Reshaping a nanobody against a RatA family toxin

A proline sits in a loop just past the end of a strand on this target, a type II toxin-antitoxin system RatA family toxin from Gammaproteobacteria. Neighbouring loops, strands and helical residues complete the site. Every structure and binding effect described here is a computational prediction, with nothing measured.

Target: MANVSKSILVPYSSQQMFDLVDDVDSYKEFLPWCSKSEVLSIEGSEMVARLSISKGRVKNSFTTSNRRVESSCIEMNLVDGPFSHLHGAWRFERLDDFACTVSLNLEYEYSNSIVKKVFGVVFGHIMNSIVNAFVKRAGEVYD

Starting nanobody: QVQLVESGGGLVQPGRSLRLSCAASGYTKHLKAIAWYRQAPGKQRELVASIVGSRYTLYADSVKGRFTISRDNGKNTVYLQMNSLKPEDTAVYYCNVIVYDYWGQGTQVTVSS

Backbone model:
């Protein structure tokens, strides 16, 4: 079982940060490890999305179901991928119209020891850096 | 661009205090969100405290109640008041402009008997 827990205070609204994280189609534009990012379906508050990871010789993909609460939360559950379990949430806590706290909490287990050895170092690094990547993107988009 | 210079580090005994300063110069529009990070030998760099404007702050659990981040709006300086220092606080402390990823060169804090 692996865990990621990150929080950061940012000078952007909770809606602004929610919009960046919810815009899965744009991930391939600014996340260098992301070779493909697709919204597969949207039904009400639920989105199914697939991310493909490519870093060096390591390649893999996974699909999540994302339940969204506008400007507030994106809860992710595994649909398909190299995990036996994956669950997490982005949270965007409003401070005022110009600031929020962005948090990512993620729990996951790789489907077997081979996946852990081959893919796990890359995926762990990606998830530990992803919050900062979105903060940097916010500066590019909103400033 | 932005230049960040940390100061105030040193060698102190457990239980004592230090005050770190981060003086920023250059393009001041980028200075809304400032953080202190630290890195101990052999460990990953970790967030210690952050401030947006002069009123919103966030602290790592390991330093809550002991450390206070603040800023002087007129001087482009961010401070980290570190009270009740412990040996596990030993690290190089860096200030960082969060959104634009500008970093200082760091200041060493060593807490030892």

Numbering runs sequentially along each chain, without an antibody scheme. Each step makes swaps in the baseline, the best design so far.

1. Does S50I+I51D favour or disfavour binding? It is predicted to disfavour it strongly. Both CDR2 residues originally graze target L9, and afterwards the model cannot place the binder reliably. Burying a charge at 51 might disturb the fold, but neither swap is tested alone.

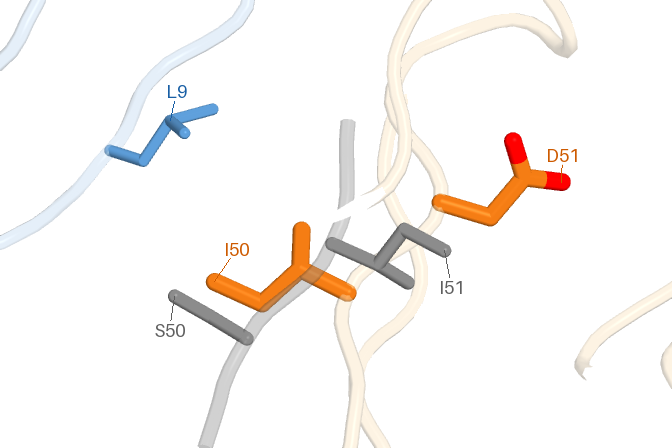
S50I+I51D near target L9, with old side chains in gray, new ones in orange and the target's residues in blue. In every panel, a dashed line is a polar contact in that particular model; the description keeps to bonds found in a majority of the models.

2. Does binding rise after L58M? Yes, predicted binding rises. In CDR2, leucine rests against target I8 and L9, and methionine keeps both while reaching S7. Its longer, more flexible chain probably lies better along this strand. M58 joins the baseline.

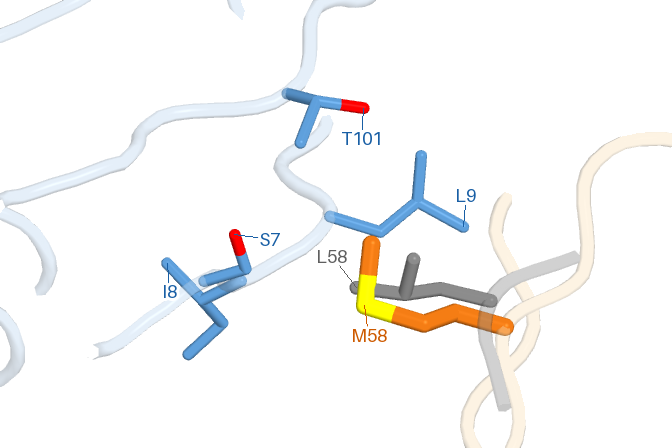
L58M beside target S7, I8, L9 and T101.

3. Does G53R+V99A make a better binder? Yes, in the prediction it does. In CDR2, glycine has no steady partner, whereas arginine hydrogen-bonds to the backbone of target F98. In CDR3, alanine keeps valine's contact with target Y12 and trades P11 for V135. Binder K32 gains a salt bridge to target D143, and binder Y56 a hydrogen bond to the target's L95 backbone, though contacts with target S7 and I8 are shed. This step cannot divide the credit, and both swaps carry forward.

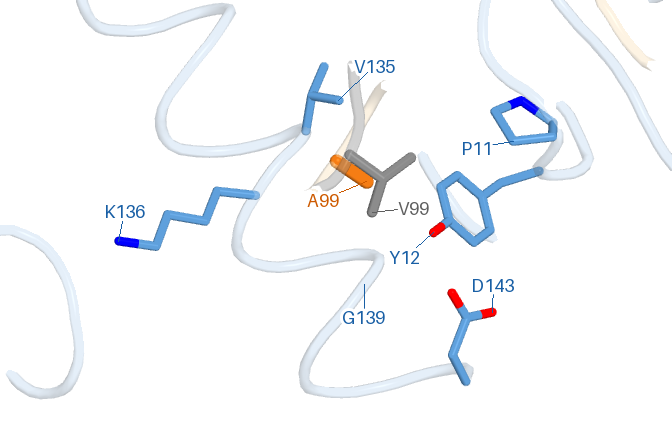
V99A among target P11, Y12, V135, K136, G139 and D143.

4. Is Y56L affinity-enhancing, affinity-reducing or neutral? It is predicted to be sharply affinity-reducing. This CDR2 tyrosine nestles against target L9, L95, D96 and A99, hydrogen-bonding to D96 and the L95 backbone. Leucine only skims those residues, apparently lacking both the reach and the polar tip the spot needs.

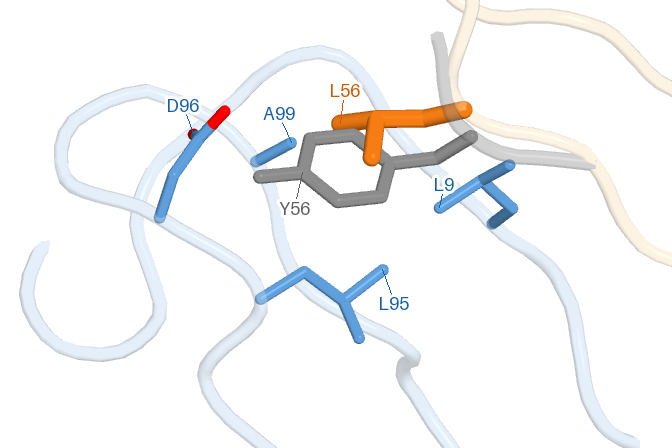
Y56L with target L9, L95, D96 and A99.

5. Does A99V in the binder help or hinder binding? It hinders predicted binding. Valine adds target P11 to alanine's Y12 and V135, but the K32 salt bridge and Y56 backbone bond gained in step 3 disappear. This reversal isolates alanine's benefit alongside R53, perhaps because a smaller side chain lets the binder settle better.

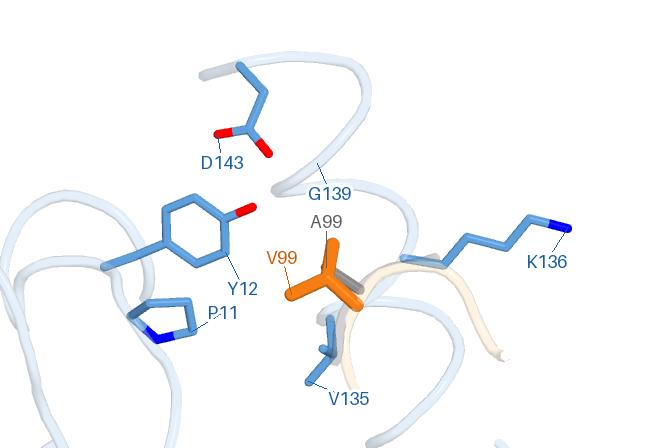
Binder A99V facing target P11, Y12, V135, K136, G139 and D143.

6. Does binding go up after M58L+I98P? No, modelled binding falls steeply. Leucine still covers target I8 and L9, and adds S7. Proline in CDR3, like isoleucine, makes only glancing contacts, while the binder loses its K32 salt bridge and its A99 contact with target V135. Proline may distort the loop, but the step also undoes a helpful swap, so the blame is uncertain.

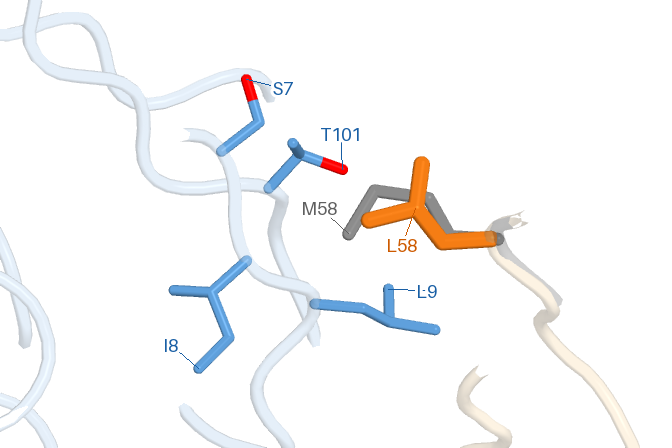
M58L beside target S7, I8, L9 and T101.

7. Does Y100L improve the binder? No, the prediction is for a much worse one. This CDR3 tyrosine leans on target D143 and hydrogen-bonds to it. Leucine, which has no polar group to offer a carboxylate, finds no lasting contact.

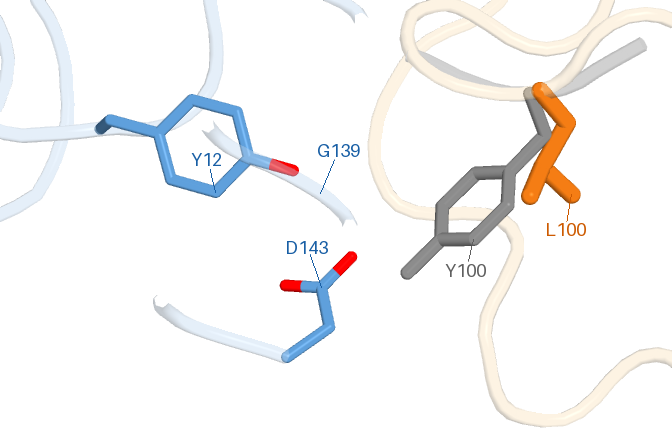
Y100L near target Y12, G139 and D143.

8. How does R53W classify for affinity? It is predicted to be about neutral. Tryptophan preserves arginine's hydrogen bond to the target's F98 backbone and adds packing against P11 and F98, while binder Y56 loses its backbone bond. Gains and losses may cancel, and the positive charge seems dispensable. The baseline keeps R53.

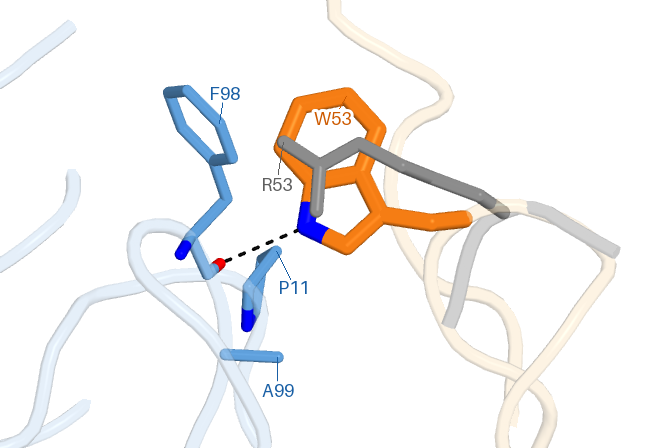
R53W next to target P11, F98 and A99.

9. Is Y100Q favourable or unfavourable for binding? It is computed to be unfavourable. Glutamine retains the hydrogen bond to target D143 but not tyrosine's packing, and binder R53 lets go of target F98. The bond alone appears insufficient.

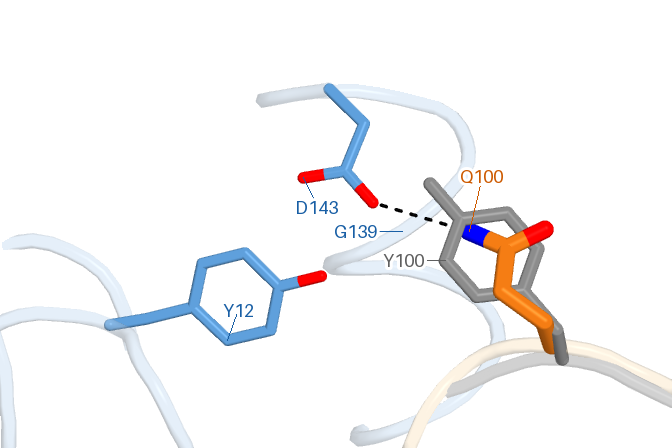
Y100Q near target Y12, G139 and D143.

10. Does binding strengthen after Y100F? No, predicted binding falls. Phenylalanine lies against target G139 and D143 but lacks tyrosine's hydroxyl, so the hydrogen bond goes. Read with step 9, this suggests that ring and hydroxyl both contribute.

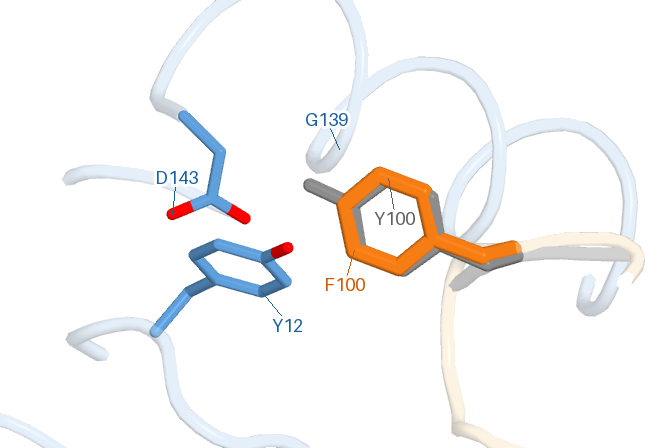
Y100F near target Y12, G139 and D143.

11. Does V52F yield a better binder? No, a far worse one in the model. This CDR2 valine fits against target L9, V10 and P11. Phenylalanine gives up V10 and reaches target F98 and A99. Binder R53 exchanges its backbone bond for a salt bridge to target D96, and binder Y56 loses its hold on target L9 and the L95 backbone. The ring probably crowds its neighbours out of position.

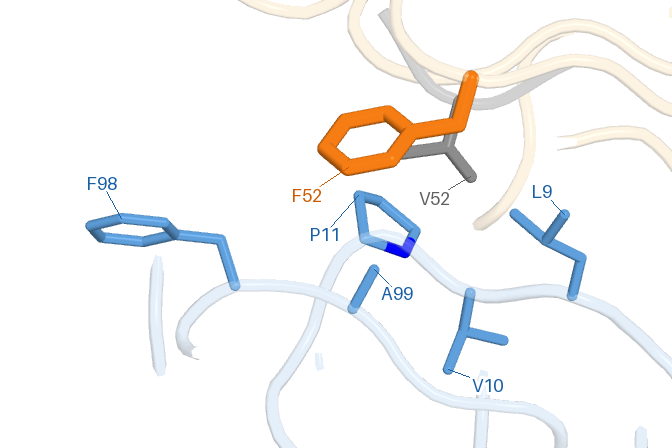
V52F against target L9, V10, P11, F98 and A99.

12. Does Y56I enhance affinity, reduce it or leave it unchanged? It greatly reduces predicted affinity. Isoleucine keeps tyrosine's packing on target L9 and L95 but loses D96, A99 and both hydrogen bonds. As with leucine, a hydrophobic chain alone seems a poor match for this partly polar spot.

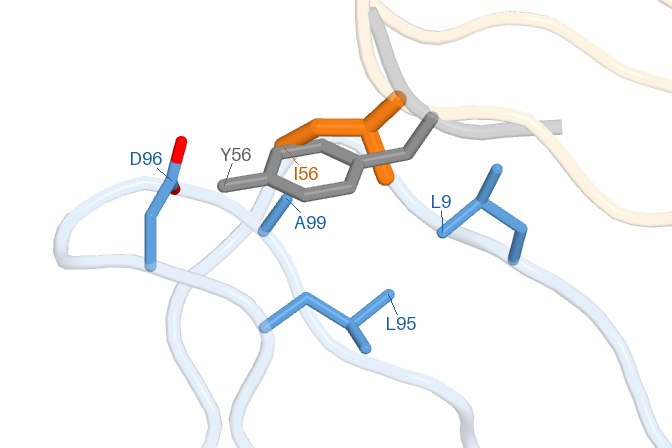
Y56I with target L9, L95, D96 and A99.

13. Does Y100S favour or disfavour binding? It is expected to disfavour it. Serine has a hydroxyl but appears too short to bring it to target D143, and tyrosine's contacts vanish. The contacts do not explain why this costs less than leucine does.

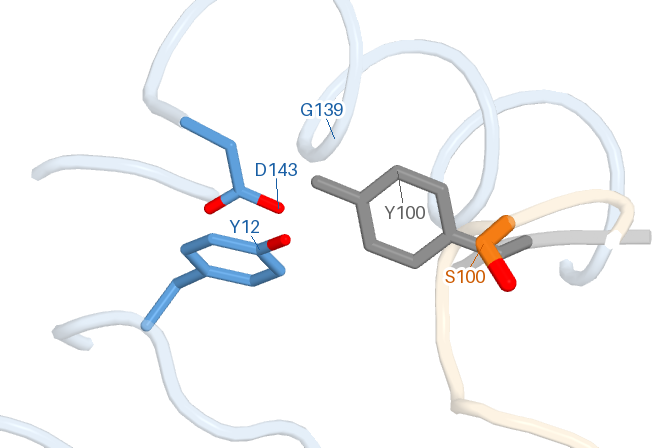
Y100S near target Y12, G139 and D143.

14. Does binding rise after S50D? Yes, it is predicted to rise. Where serine merely brushes target L9, aspartate packs against it and hydrogen-bonds to its backbone, plausibly through an exposed amide on the strand. Binder L47, in the framework, now meets target I8, and binder M58 regains S7, although the K32 salt bridge goes. D50 enters the baseline.

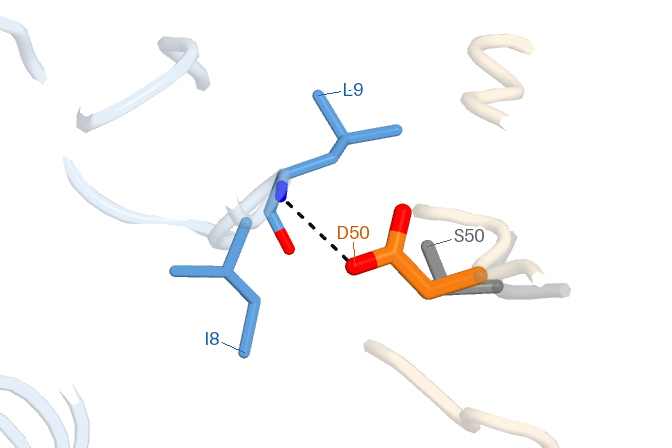
S50D beside target I8 and L9.

15. Does K32W+V52I make a better binder? No, a worse one by prediction. In CDR1, lysine packs against target P11, which tryptophan hardly reaches. Isoleucine keeps valine's contacts with target L9, V10 and P11. Binder H30 gains a hydrogen bond to target D143, yet the pair still loses. Looser packing or crowding could be responsible, but the swaps are not separated.

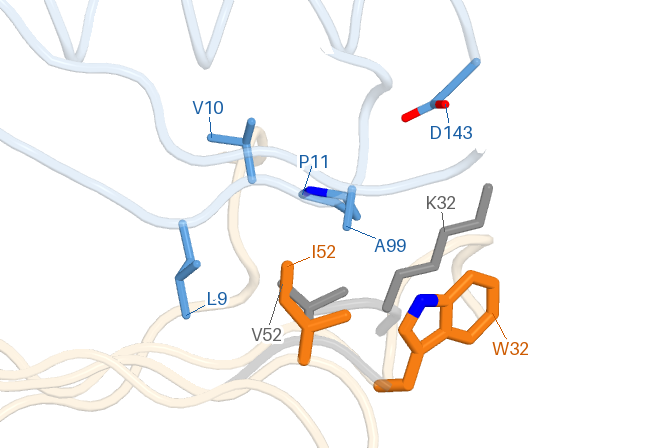
K32W+V52I around target L9, V10, P11, A99 and D143.

The best design overall comes from step 14 and carries S50D+G53R+L58M+V99A. It is predicted to bind far better than the start, with a confidently modelled interface.

Final nanobody: QVQLVESGGGLVQPGRSLRLSCAASGYTKHLKAIAWYRQAPGKQRELVADIVRSRYTMYADSVKGRFTISRDNGKNTVYLQMNSLKPEDTAVYYCNVIAYDYWGQGTQVTVSS

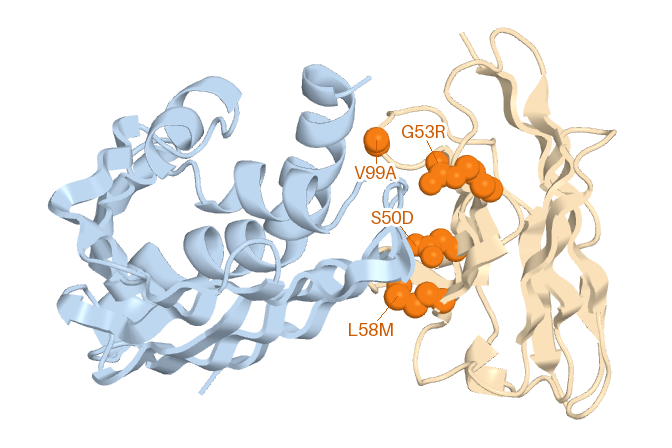
The final complex, with the target in pale blue, the binder in pale orange and side chains that differ from the start as orange spheres.

What does this target want from a binder? Along the target's S7 to P11 stretch, the predictions favour flexible methionine at binder position 58, compact valine at 52 and aspartate at 50 to engage the L9 backbone. They favour tyrosines at binder 56 and 100, each pairing ring packing with a hydrogen bond to a target aspartate, D96 and D143 respectively. Binder 99 does better as alanine than valine, while 53 accepts arginine or tryptophan, both bonding to the target's F98 backbone. Binder K32 and A33 against target P11, and a salt bridge from binder D101 to target K136, round out the modelled interface.

The predictions argue against replacing either tyrosine, especially with a branched hydrophobic residue, and against phenylalanine at 52. S50I+I51D, M58L+I98P and K32W+V52I are also disfavoured, though only as pairs.